Mutating a nanobody against a HicB antitoxin

The target is a bacterial type II toxin-antitoxin system HicB family antitoxin: MEGMTYKGFTVRIAVDERDDLFVGRILGLQQIVSFEAKRLEELMPAFQSAIDDYLSDFEACRGLPIP

The starting nanobody, numbered sequentially like the target, is: QVQLVESGGGPVEAGGSLRLSCAASGRTSSINSFAWFRQAPGKEREFLSVLRWMSGRTSIADSVKGRFTMSRDPAKITVYLQMNGLKPEDTAVYYCAALNIYLGGKILKPRHFDDWGQGTQVTVSS

Folding the sequences together gives this model.
Amino acid sequence: MEGMTYKGFTVRIAVDERDDLFVGRILGLQQIVSFEAKRLEELMPAFQSAIDDYLSDFEACRGLPIP
Amino acid sequence: QVQLVESGGGPVEAGGSLRLSCAASGRTSSINSFAWFRQAPGKEREFLSVLRWMSGRTSIADSVKGRFTMSRDPAKITVYLQMNGLKPEDTAVYYCAALNIYLGGKILKPRHFDDWGQGTQVTVSS
Repeated sequence: MEGMTYKGFTVRIAVDERDDLFVGRILGLQQIVSFEAKRLEELMPAFQSAIDDYLSDFEACRGLPIP
Repeated sequence: QVQLVESGGGPVEAGGSLRLSCAASGRTSSINSFAWFRQAPGKEREFLSVLRWMSGRTSIADSVKGRFTMSRDPAKITVYLQMNGLKPEDTAVYYCAALNIYLGGKILKPRHFDDWGQGTQVTVSS
């Protein structure tokens, strides 16, 4: 159960042991939207940044909404 | 599958400019992002730029910011790398890559990409 929420989105966090980093996947989207962070304290900023970037790209994509 | 073909490389004098092209064909509807990387002899592939296909938004590595610009032509499913102020240390094989998911971040790694071109050589003489 993830405690991180931003703009109505939640996330699933996993550890990528090969590259020694955290990998987040944003839940509730049909498109796969992910982000990475090396340190635990970087998770929330990376999550927020990924959401903000994704929403900005969605707004810029005229005529074809993505999820 | 997706095929990526780079072109536009070649010899160029220091201070010169080149525009590289990467044309995509095949199952291109799944492509979310394109990127440019380069690899100098004996070195790892270095990230240069990523373009989010649907929006056209780009991010570029600090090492080349101000000199390199990434762009696209949606009608041709083609991305470009405009390289200005070229230096001998820019000599490398330049690769185009494509990624089928939205992976957040301004800098991405080679392991993230699903499809790669064969590369085009850029040689900058002093």

All structures and outcomes here are model predictions, untested by experiment.

1. True or false: the Tyr102→His/Leu103→Asn variant would outperform the starting binder. False, it is predicted to underperform. In CDR3, Tyr102 originally packs against target Val33, Tyr54 and Asp57 and hydrogen-bonds to Asp57, while Leu103 covers target Ser34 and Phe35. The more polar pair yields no reliable pose, and neither mutation can be singled out.

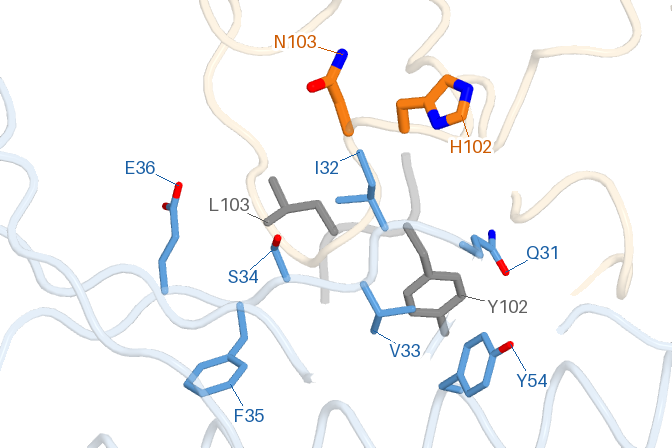
Tyr102→His/Leu103→Asn, overlaid on the earlier pose near target Val33, Phe35 and Tyr54, with old side chains gray, new ones orange and target residues blue. These views use one predicted model apiece and draw its polar contacts as dashes; the text counts only contacts that most of the models share.

2. Tighter or looser binding after Tyr102→Leu? Looser, by prediction, with no dependable placement. Leucine could still make tyrosine's backbone hydrogen bonds to target Ile32 and Ser34, so the missing ring and hydroxyl probably matter.

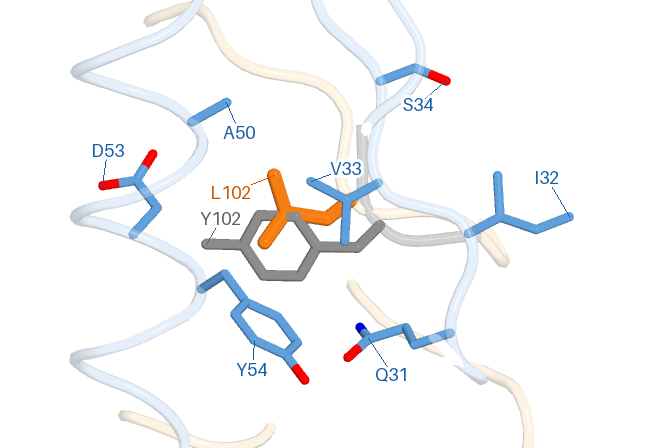
Tyr102→Leu near target Val33 and Tyr54.

3. Does Arg52→Trp in CDR2 damage the interface? Yes, predicted binding suffers, and the pose becomes uncertain. Arginine only grazes target Asp57, but a bulky, neutral ring may suit this acidic neighborhood poorly.

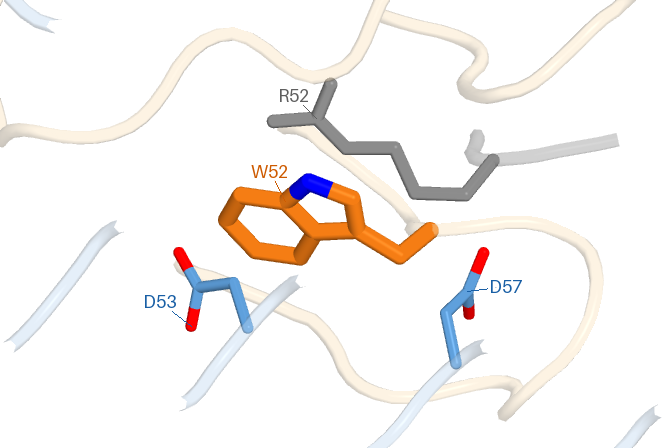
Arg52→Trp near target Asp53 and Asp57.

4. Does binding rise after Tyr102→Lys? No, it is predicted to fall, with no settled pose. Lysine could in principle pair with target Asp57, but its flexible chain seems a poor substitute for a flat ring against target Val33 and Tyr54.

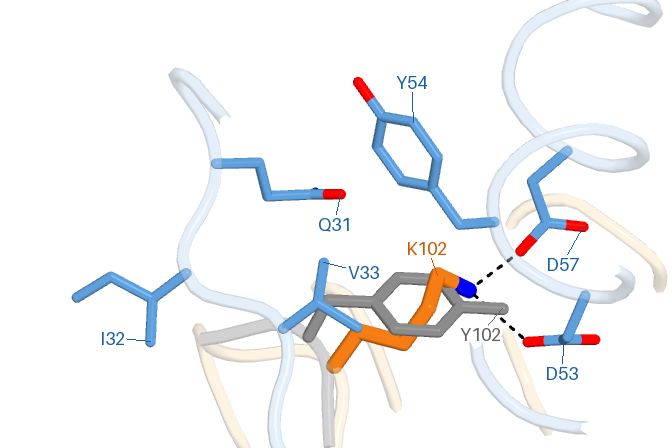
Tyr102→Lys near target Val33, Tyr54 and Asp57.

5. Suppose Leu103→Pro is introduced: what happens to binding? It is expected to weaken, and no convincing pose emerges. Besides removing leucine's packing on target Ser34 and Phe35, proline may distort the backbone between binder Tyr102 and Gly104, which both hydrogen-bond to that target strand.

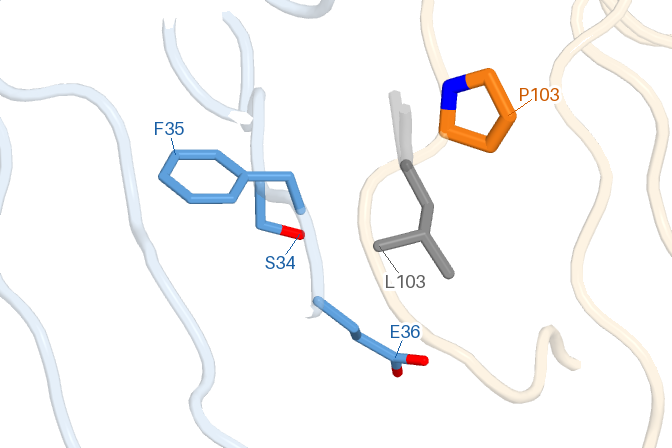
Leu103→Pro near target Ser34 and Phe35.

6. Does Ile101→Val give better affinity than the current lead, still the starting design? No, poorer predicted affinity, without a trustworthy pose. This CDR3 isoleucine rests on target Ile32, and valine, one carbon smaller, may fill that hydrophobic contact less well.

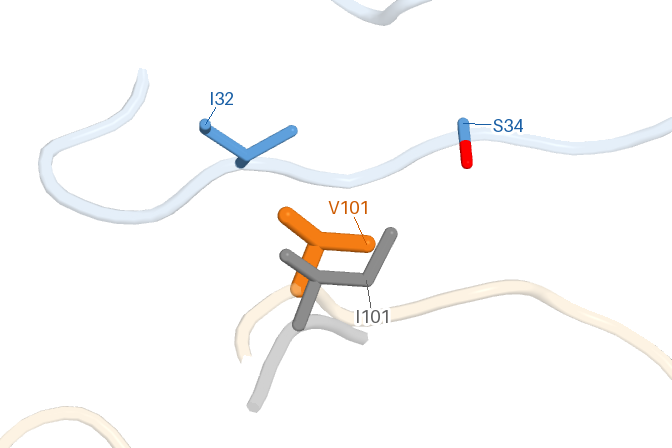
Ile101→Val near target Ile32 and Ser34.

7. True or false: Met54→Phe/Leu103→Asn would outperform the current lead. False, it is predicted to underperform, and its placement is unresolved. Flexible Met54 in CDR2 lies against target Cys61, and Leu103 against target Ser34 and Phe35. Either the rigid ring or the short amide could be responsible.

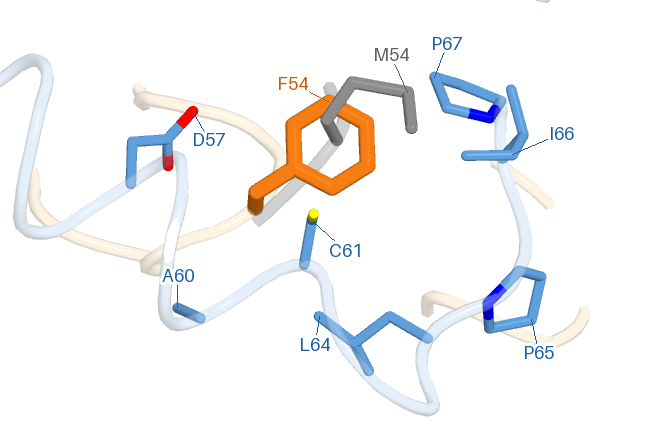
Met54→Phe near target Asp57, Cys61 and Leu64.

8. Tighter or looser after Arg52→Lys/Leu103→Gln? Neither, really, in the model, so the lead stands. Lysine keeps the charge and brushes target Asp57 as arginine does, while glutamine trades leucine's packing for a hydrogen bond to target Ser34. Binder Tyr102 adds bonds to the backbone of target Asp53 and Tyr54, and binder Arg111 pairs with target Asp16. These gains may offset the lost packing.

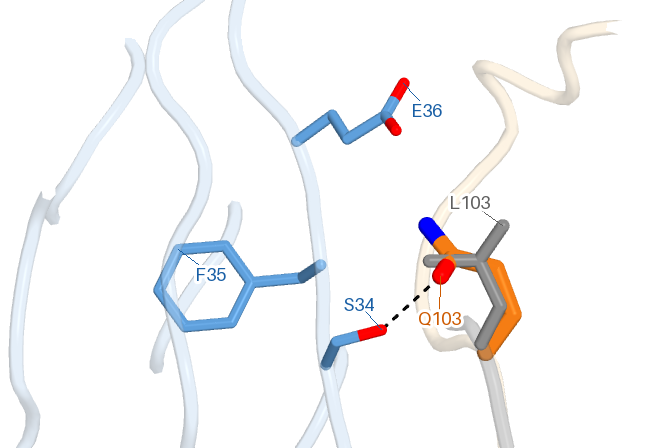
Leu103→Gln near target Ser34 and Phe35.

9. Does Arg111→Glu in CDR3 damage the interface? No, it is predicted to benefit binding, and the variant becomes the lead. Arginine's salt bridges to target Asp19 and Glu36 disappear, and glutamate makes no lasting contact. Binder Arg57 gains a hydrogen bond to target Ser56, but the contacts hardly explain why an acid helps beside an acidic patch.

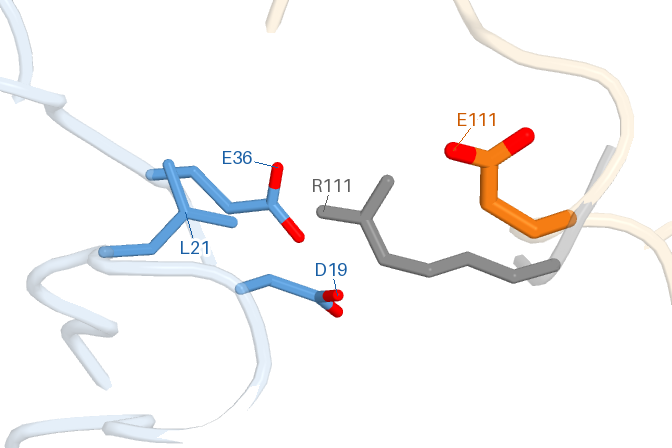
Arg111→Glu near target Asp19 and Glu36.

10. Does binding rise after Ile107→Leu? No, predicted binding falls sharply, leaving no reliable pose. This CDR3 isoleucine has no persistent contact with the target, so the contacts offer no explanation. Different side-chain branching might alter the loop's shape.

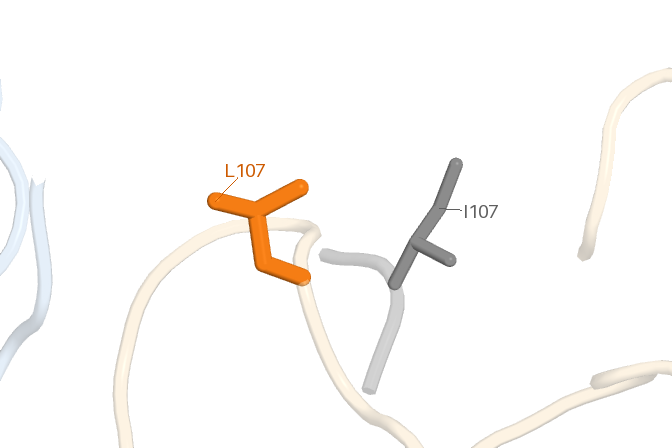
Ile107→Leu overlaid on the earlier pose, with no target residue close enough to draw.

11. Suppose Met54→Ile is introduced: what happens to binding? It is expected to weaken greatly, and the pose is in doubt. Isoleucine is also hydrophobic, but its shorter, branched shape may not reach target Cys61 as methionine does.

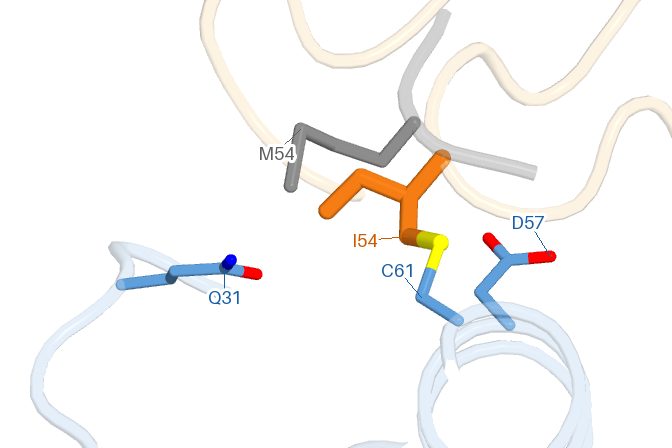
Met54→Ile near target Asp57 and Cys61.

12. Does Leu108→Ser give better affinity than the current lead? Yes, far better predicted affinity, and it joins Glu111 in the new lead. Neither side chain at this CDR3 position steadily touches the target, though binder Asn32 in CDR1 gains a hydrogen bond to target Gln31. The small, polar serine may act indirectly by letting the loop settle differently.

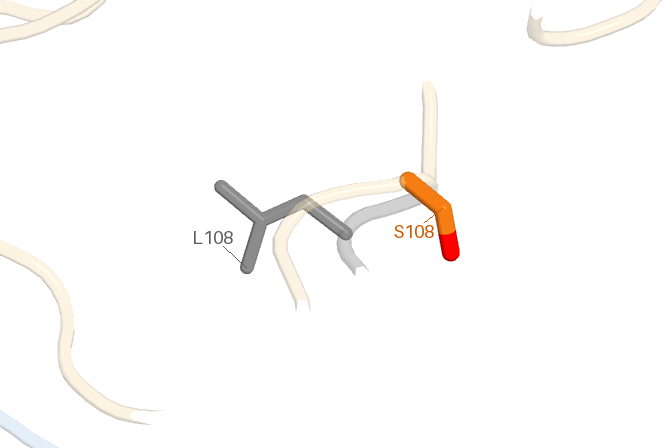
Leu108→Ser, with no target residue close enough to draw.

13. True or false: Tyr102→His alone would outperform the current lead. False, it is predicted to underperform badly. Histidine keeps the backbone bonds, much of the packing and a hydrogen bond to target Asp53, but loses the bond to target Asp57. Binder Arg52 gains a salt bridge with target Asp53, yet binder Met54 leaves target Tyr54 and Phe58, and the new bond to target Gln31 breaks. The smaller ring apparently unsettles neighboring contacts.

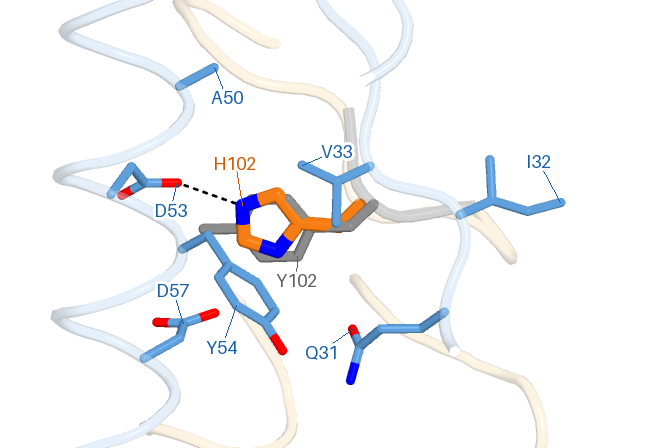
Tyr102→His near target Asp53, Tyr54 and Asp57.

14. Tighter or looser after Ile107→Leu, now alongside Ser108? Much looser, by prediction. Neither isoleucine nor leucine holds a contact with the target, and binder Leu103 even adds packing on target Glu36, so the contacts leave the loss unexplained.

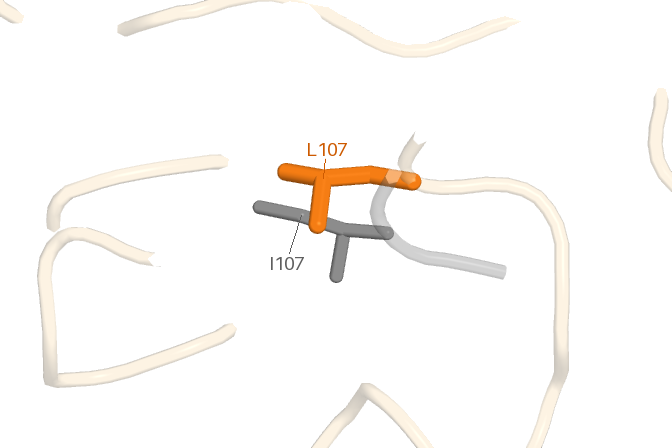
Ile107→Leu, with no target residue close enough to draw.

15. Does Tyr102→Arg/Gly105→Arg damage the interface? Yes, predicted binding suffers heavily, with no credible pose. Tyrosine's ring leaves its site against target Val33 and Tyr54, while Gly105, which makes no steady contact, acquires bulk that could constrain CDR3. Their shares of the loss cannot be separated.

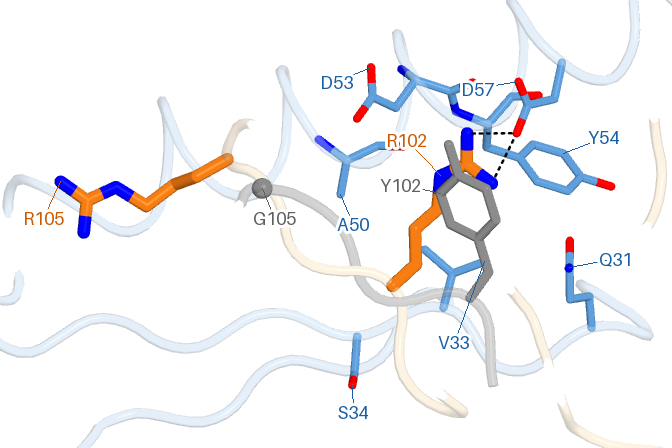
Tyr102→Arg/Gly105→Arg near target Val33, Ser34 and Asp57.

16. Does binding rise after Ile107→Leu/Glu111→Arg? Yes, it is predicted to rise, and both mutations join Ser108 in the new lead. Position 107 stays out of contact, while arginine forms a salt bridge with target Glu36 where glutamate had no partner. Since Leu107 alone hurts this same lead, the returning arginine appears to make the difference. Given round 9, its value seems to depend on the surrounding loop.

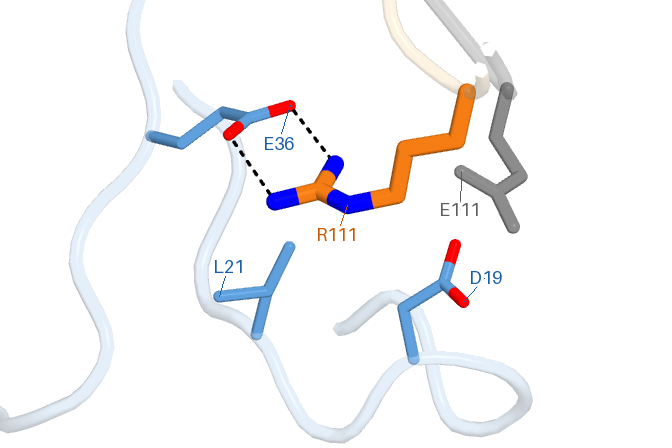
Glu111→Arg near target Asp19 and Glu36.

17. Suppose Ser55→Tyr/Tyr102→Met is introduced: what happens to binding? It is expected to weaken greatly, with no dependable placement. Ser55 in CDR2 and Tyr102 both hydrogen-bond to target Asp57. Tyrosine may crowd serine's site, and methionine has no hydroxyl, but neither effect is isolated.

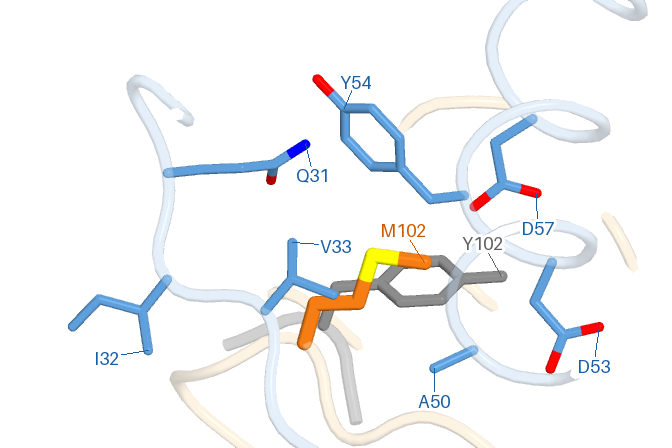
Tyr102→Met near target Val33, Tyr54 and Asp57.

18. Does Arg57→Lys in CDR2 give better affinity than the current lead? No, about equal predicted affinity, so the lead stays. Lysine keeps the salt bridge with target Asp57 but drops the hydrogen bond to target Ser56, and binder Ser55 loses its bond to that aspartate. Positive charge appears to be what counts here.

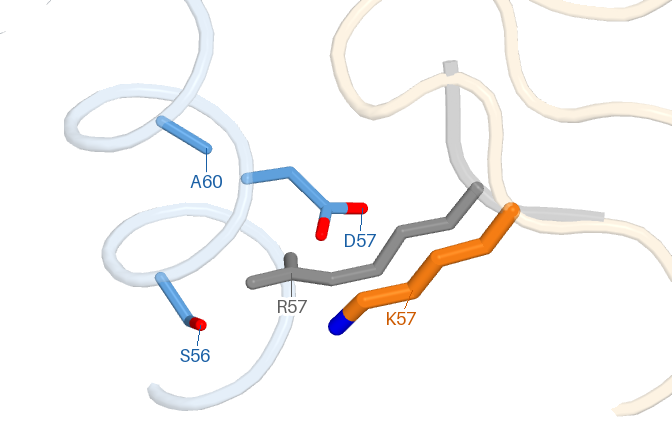
Arg57→Lys near target Ser56 and Asp57.

The best design comes from round 16 and differs from the start only by Ile107→Leu/Leu108→Ser. It has a confidently modelled interface and far better predicted binding: QVQLVESGGGPVEAGGSLRLSCAASGRTSSINSFAWFRQAPGKEREFLSVLRWMSGRTSIADSVKGRFTMSRDPAKITVYLQMNGLKPEDTAVYYCAALNIYLGGKLSKPRHFDDWGQGTQVTVSS

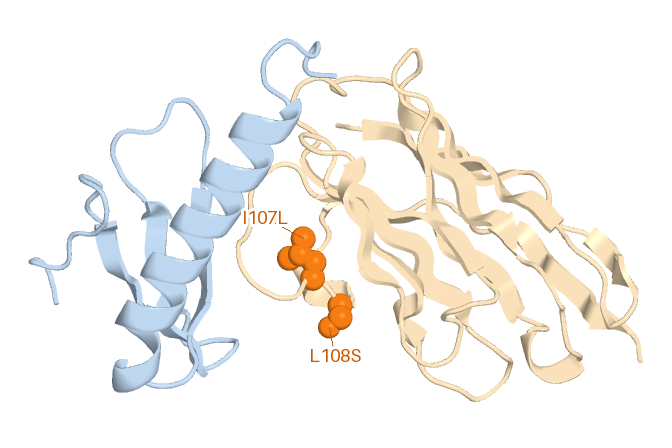
The final complex, with the target pale blue, the binder pale orange and side chains that differ from the start as orange spheres.

The predictions favor a binder whose CDR3 backbone, at Tyr102 and Gly104, pairs with the target strand around Ser34. They favor tyrosine at 102, with its ring against target Val33 and Tyr54 and a hydrogen bond to target Asp57; every variant replacing it fares worse. Binder Ile101 supplies hydrophobic bulk against target Ile32, and Leu103 covers target Phe35, though glutamine is tolerated there alongside Lys52.

In CDR2, the predictions favor flexible Met54 against target Tyr54, Phe58 and Cys61, with small, polar Ser55 and a positive residue at 57 meeting target Asp57. Binder Arg111 and His112 engage target Glu36, although arginine's benefit depends on context. Away from direct contact, serine is favored over leucine at 108.

The changes to avoid, by these predictions, are tryptophan at 52, isoleucine at 54, valine at 101, proline at 103, and leucine at 107 together with Glu111.